The target was a bacterial RNA pyrophosphohydrolase, an enzyme that removes phosphates from the 5′ end of transcripts.

Target sequence: MIDSEGFRPNVGIILANDNGQVLWAKRIGHNAWQFPQGGIHFGETPEQALYRELREEVGLLPEHVQIIAQTKGWLRYRLPHRYIRPDSDPVCIGQKQKWFLLKLTASTRHIQLNLSDPPEFDEWQWVSYWYPLGQVVNFKRDVYRKAMMELCMLLPQQQTFEKSSL

Starting nanobody (VHH) sequence: EVQLVESGGGLVQPGGSLTLSCAASGSTLRIRNAAWYRQAPGKKRELVAEISSGGSTGYMDSVKGRFTISRDNAKNSVYLQMNSLRAEDTAVYYCAADADGGIPGLLTHWGQGTLVTVSS

Here is the predicted structure of the unmutated complex.
């Protein structure tokens, strides 16, 4: 469903492990990596869409994760002009996203990329929290930056305490 | 270039049934997420039904229980079974898909539409 401003609602997923690393996944058939994401279906809440996308793209169930935080509002990005269909009604000019920070609470063996057909991803890896910001396609970078900035303070991060006597 | 081709539209009496089909043509495109939209004359294009690559479905309230979206990945096709058709279901029906080579999570591929007319 495209809103009155031309934006399609979507959820983004930042899945963290105990070391503060995040799941980064490769789109099947592309040399392009991204966080898991997907559209919000008609009648879904953002949280319902989150769990559906988590299962379909990453194979994880609600019991395998803990929701740590979500972004407070919608974060928008515009499509490159070449992807806009001006003959559509309504015209889709971009996506608006709610982002969730999740903690994986189960074994990584529960991560399964092949539960959908065709699958969205064919490879995944743990990366440092900020690594995706330098890798994501340019038109998504501002939304990634804003989401990651809002959520980073709630990430379990390992910090070196040079004065461990504190 | 990838194109989606709809078929199965036509004239049908109220209470009747039609099956719409949507197939990708001219490429190795694999349909991932798909949806059916419709547009009646003078109205906005509206989402009717959607299906994810994992088989999850969603429907607009006015078609729940009457319409069924399905997919056949071996045929790279998506279907809309429309039962108990009403005059208000008269519209051009469009297939849309998120497919290989597109922007993730965006239905960037659209068909040209197939007309469904429900009339006595």

Residues were numbered sequentially along each chain, not by an antibody scheme. The site on the target combined acidic residues (E56, D117, E120), basic residues (R8, R27, R52) and a hydrophobic patch (L79, Y83, F139). The starting nanobody placed CDR1 against the target's D117–E120 loop, CDR2 near H41 and E56, and CDR3 across R27 and the hydrophobic patch. All structures and changes in binding were computed, and none was measured.

Round 1 tested P104Y in CDR3, which was predicted to be neutral. The proline had rested against target R27 and Q34, with a backbone hydrogen bond to Q37. The tyrosine instead lay against Q37, E57 and E120 and hydrogen-bonded to E57, apparently an even exchange. The starting design remained the running best.

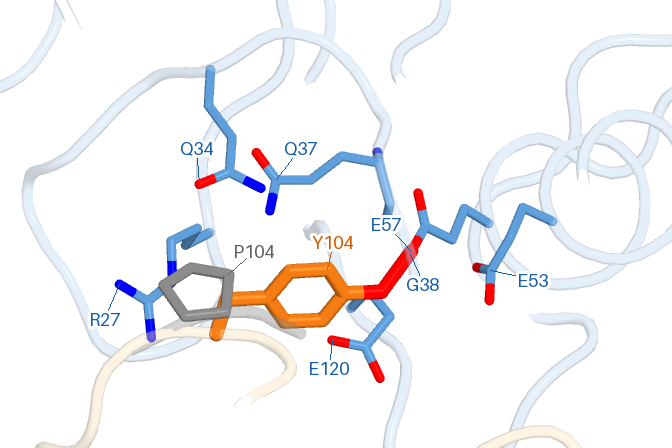
P104Y near target R27, Q37, E57 and E120, with the old side chain in gray, the new one in orange and target residues in blue. Each close-up shows one of several predicted models, with close polar atoms joined by dashes; the text counts only contacts that most of the models share.

Round 2 combined D100S, G102K and I103P in CDR3, and predicted binding was weaker. Binder D100 had only grazed target H30, but the G102 backbone had hydrogen-bonded to target R27, and I103 had packed against Y83 and F139. The variant could not be placed reliably. A lysine beside R27 or a loop-stiffening proline might have been responsible.

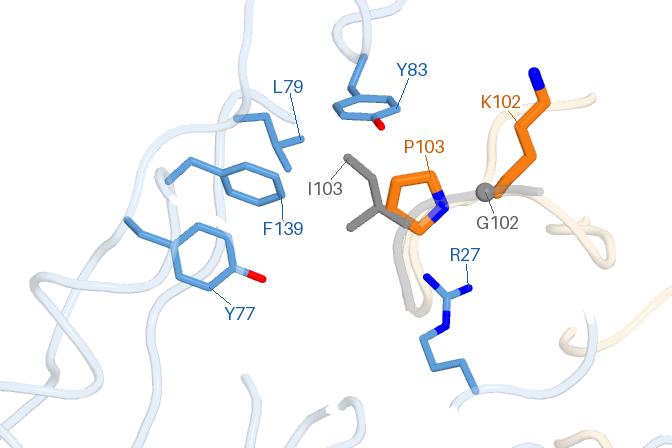
I103P and G102K beside target R27, Y83 and F139.

In round 3, R30A, Y59E and I103F together greatly underperformed in silico. Alanine removed the CDR1 side chain that had formed a salt bridge with target D117 and leaned on P118, while phenylalanine added bulk where I103 had met the hydrophobic patch. Y59 in CDR2 had scarcely reached target F42. No dependable complex emerged, and the effects could not be separated.

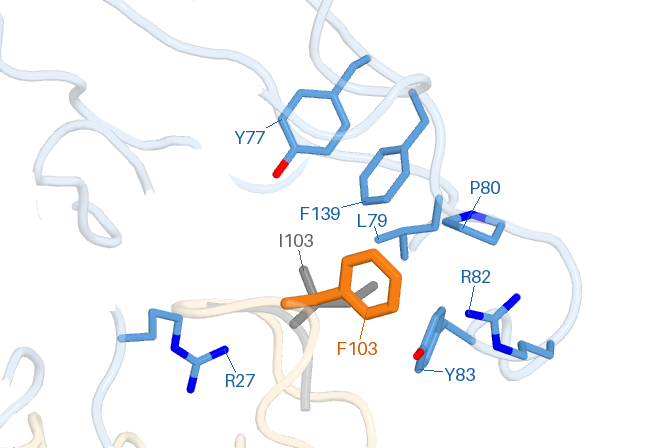
I103F among target L79, Y83 and F139.

Round 4 introduced G102D alone and gave far weaker predicted binding, with no trustworthy structure. Aspartate might seem a natural partner for target R27, but the glycine had bound that residue through its backbone. This version of CDR3 may have needed glycine's small size or flexibility.

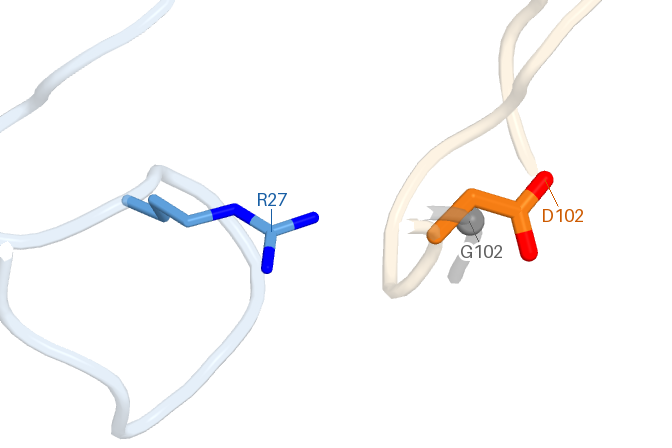
G102D next to target R27.

The round 5 mutations, R30H and I31F in CDR1 with G54I in CDR2, were predicted to be strongly deleterious. Histidine, shorter and mostly uncharged, was unlikely to preserve the salt bridge to target D117. The other mutations enlarged residues that had only brushed target P118 (I31) or E56 and S116 (G54). Crowding was plausible, although the new arrangement was too uncertain to show it.

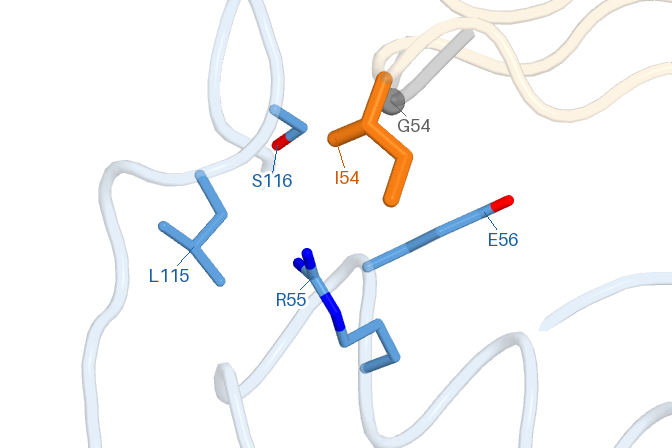
G54I near target E56 and S116.

Round 6 brought D98R, D100I and L106I into CDR3, and predicted binding was stronger. Binder D98 had lacked a steady partner, whereas R98 formed a salt bridge with target E120. I100 packed against target I28 and P118, and I106 kept the leucine's contact with L79. Elsewhere, the binder's G105 backbone gained a hydrogen bond to target R8, while framework R45 lost its backbone bond to D89. Charge pairing was a reasonable explanation, though no mutation was isolated. This variant became the running best.

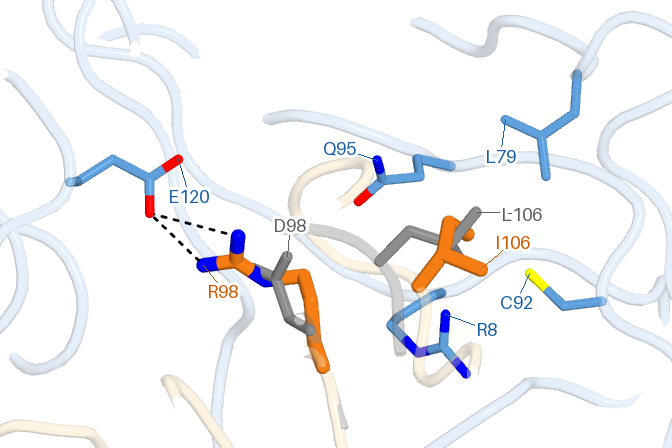
L106I and D98R with target R8, L79 and E120.

Round 7 altered CDR2 with S53T, S56A and G58I, which underperformed by a wide margin in silico. Binder S56 had lain against target R52, while S53 had skimmed E56 and the S116–P118 stretch, and G58 had skimmed H41 and F42. No reliable placement was found, perhaps because this face had little room for branched side chains.

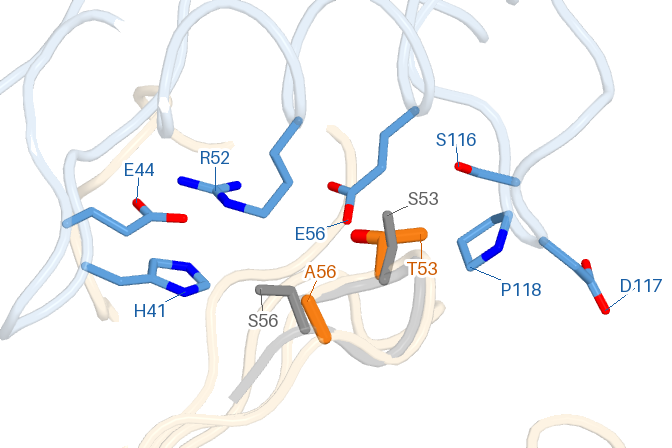
S53T and S56A facing target R52, E56 and D117.

In round 8, S53Y alone was predicted to be strongly deleterious, again leaving the complex unresolved. Because the serine had made only marginal contact, lost interactions hardly explained the result. More likely, the ring did not fit between target E56 and the D117 loop.

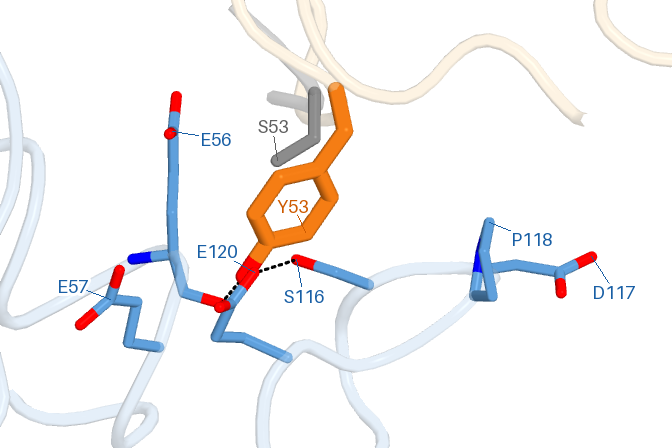
S53Y near target E56, D117 and P118.

Round 9 combined G102D, I103T, P104Y and T108L, and the variant outperformed the running best in silico. Binder D102 retained the backbone hydrogen bond to target R27. T103 gave up the isoleucine's contact with Y83, while Y104 packed against target V137 and F139 in place of the proline's contacts with R27, Q37 and Q95. L108 stayed peripheral, and binder R98 lost its salt bridge to E120. In the starting design, G102D had been predicted to be strongly deleterious and P104Y neutral, so their effects evidently depended on the surrounding loop. All four mutations were carried forward.

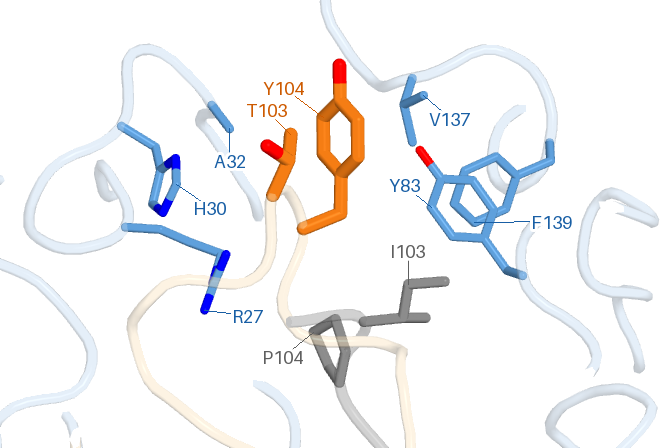
P104Y and I103T near target R27, Y83, V137 and F139, with the old binder laid onto the new pose.

Round 10 tried R32S, D102I, Y104P and I106F, leaving predicted binding about the same. Serine gave up the CDR1 salt bridge to target E120, but binder R98 regained one. P104 touched target Y83 instead of V137 and F139, and F106 lay against Y77, L79 and Q95, so gains may have offset losses. I102 still bonded to R27 through its backbone. The running best was unchanged.

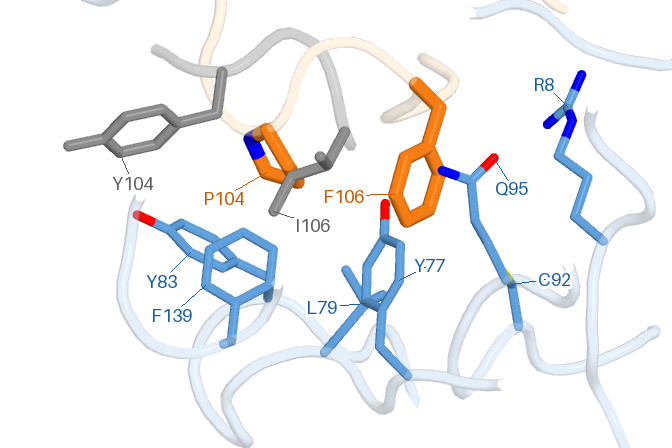
I106F and Y104P among target Y77, L79, Y83, Q95 and F139.

With S52Y, R98Q, I100N and Y104E in round 11, predicted binding was far weaker. The nanobody shifted, Y52 met target H41 instead of hydrogen-bonding to E56, and binder E50 lost its hold on H41 and F42. Q98 barely reached target E120, and N100 kept only the contact with P118. E104 left V137 and F139 and sat near E120, a like charge. Disruption of either CDR2 or CDR3 could have contributed.

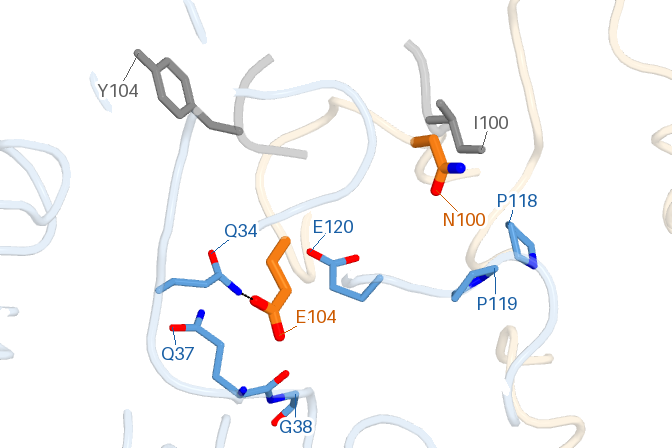
Y104E and I100N near target Q37, P118 and E120, with the old binder superimposed on the new pose.

Round 12 made the single reversion I100D, which was predicted to be beneficial. The isoleucine had packed against target I28 and P118 and bonded to H30 through its backbone, whereas the aspartate had no steady contact. The local contacts therefore did not explain the gain. It may have been indirect, as binder R98 recovered its salt bridge to E120 and binder R32 settled against P118 again. This became the running best.

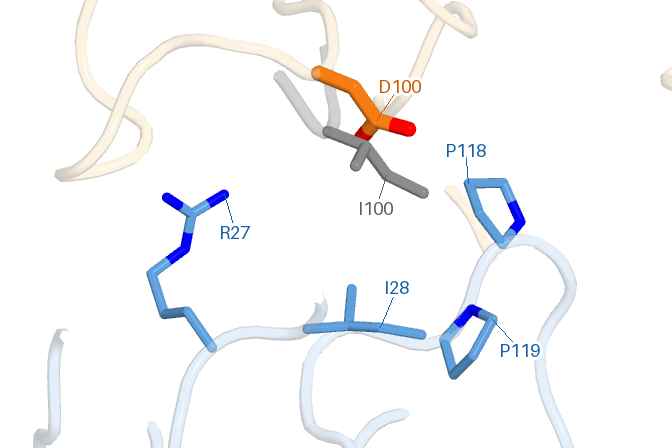
I100D beside target I28 and P118.

In round 13, R32T, S52Y, D102T and G105E greatly underperformed in silico. The mutations removed the arginine that had paired with target E120 and the serine that had hydrogen-bonded to E56. They also changed two CDR3 residues adjoining target R27. Without a credible structure, the lost polar contacts remained only a possible cause.

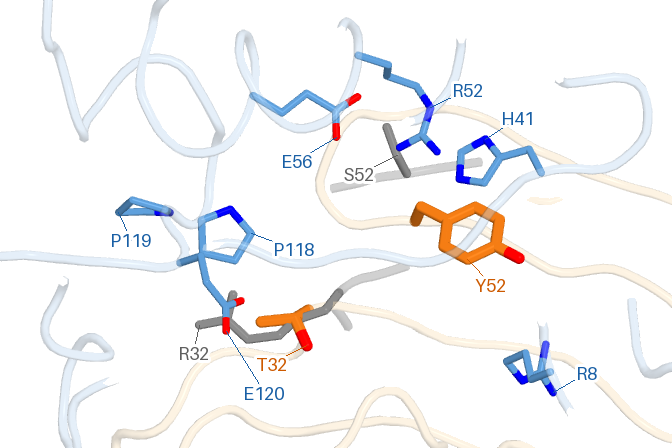
R32T and S52Y with target H41, E56, P118 and E120.

Round 14 introduced S56Q, D102N and Y104H, a set predicted to be strongly deleterious. Q56 still touched target R52, and H104 kept V137 and F139 while adding a backbone hydrogen bond to K140. However, binder residues 102 and 103 both lost their backbone bonds to target R27, which may have loosened CDR3.

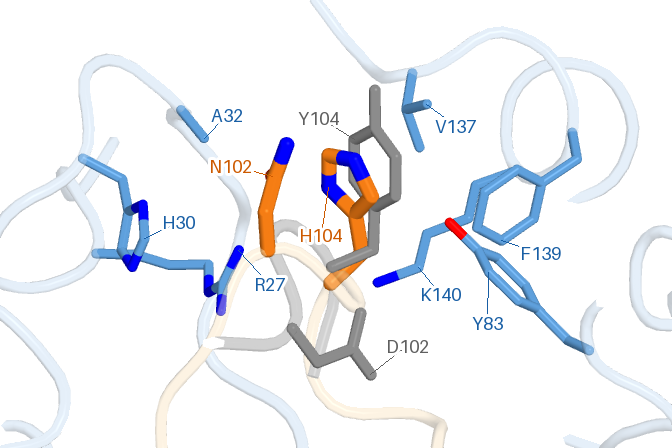
Y104H and D102N near target R27, V137, F139 and K140.

Round 15 tested S53A, D100T and G101H, with essentially no change in predicted binding. A53 and H101 made only glancing contact, like their predecessors. T100 rested on target P118 and formed a backbone hydrogen bond to H30, but added contact at this position again brought no evident advantage. The mutations were not kept.

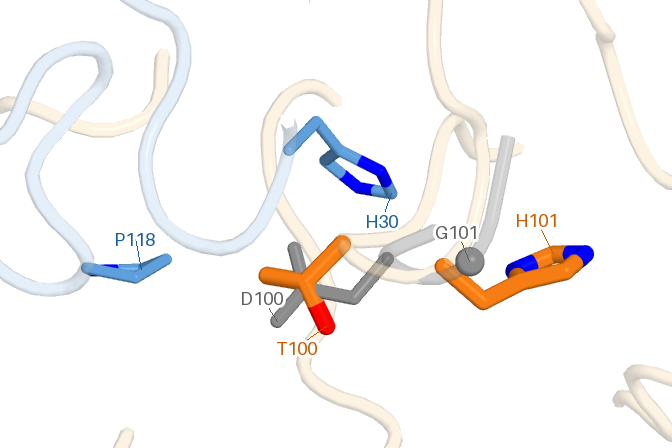
D100T and G101H beside target H30 and P118.

The best design overall came from round 12 and differed from the start by D98R, G102D, I103T, P104Y, L106I and T108L, all in CDR3. Its predicted binding was far stronger than that of the starting nanobody, although confidence in the modelled interface was only moderate.

Final sequence: EVQLVESGGGLVQPGGSLTLSCAASGSTLRIRNAAWYRQAPGKKRELVAEISSGGSTGYMDSVKGRFTISRDNAKNSVYLQMNSLRAEDTAVYYCAARADGDTYGILLHWGQGTLVTVSS

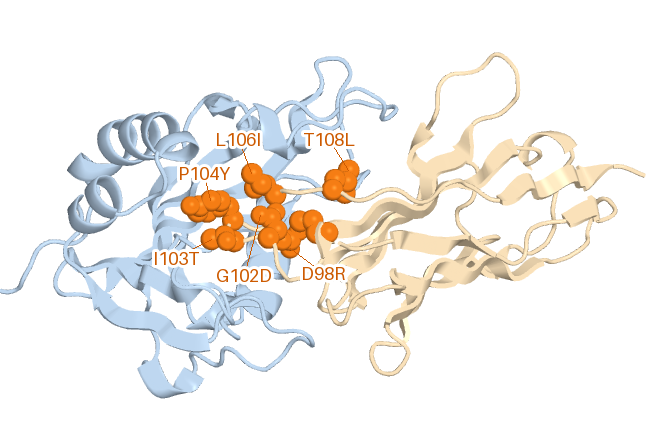
The final complex, with the target in pale blue, the binder in pale orange and side chains that differ from the start as orange spheres.

Overall, the predictions favored binder arginines facing the target's acidic loop, with R30 at D117 and R32 and R98 at E120, although R32 was dispensable in one combination. They also favored a CDR3 backbone that hydrogen-bonded to target R27 around position 102, where loop context seemed to matter more than side-chain identity. The target's hydrophobic patch was best served by an aromatic residue at binder position 104 and a nonpolar one at 106, though proline with phenylalanine did comparably in one variant. At position 100, aspartate was preferred to isoleucine despite making less contact. In CDR2, the favored designs kept E50 against target H41 and F42, S52 bonded to E56, and small residues at 53, 54 and 56. The predictions argued against bulk in CDR2, most clearly at position 53, and, on the evidence of combined mutations only, against removing R30, placing an acid at 104 or losing the backbone bonds to target R27.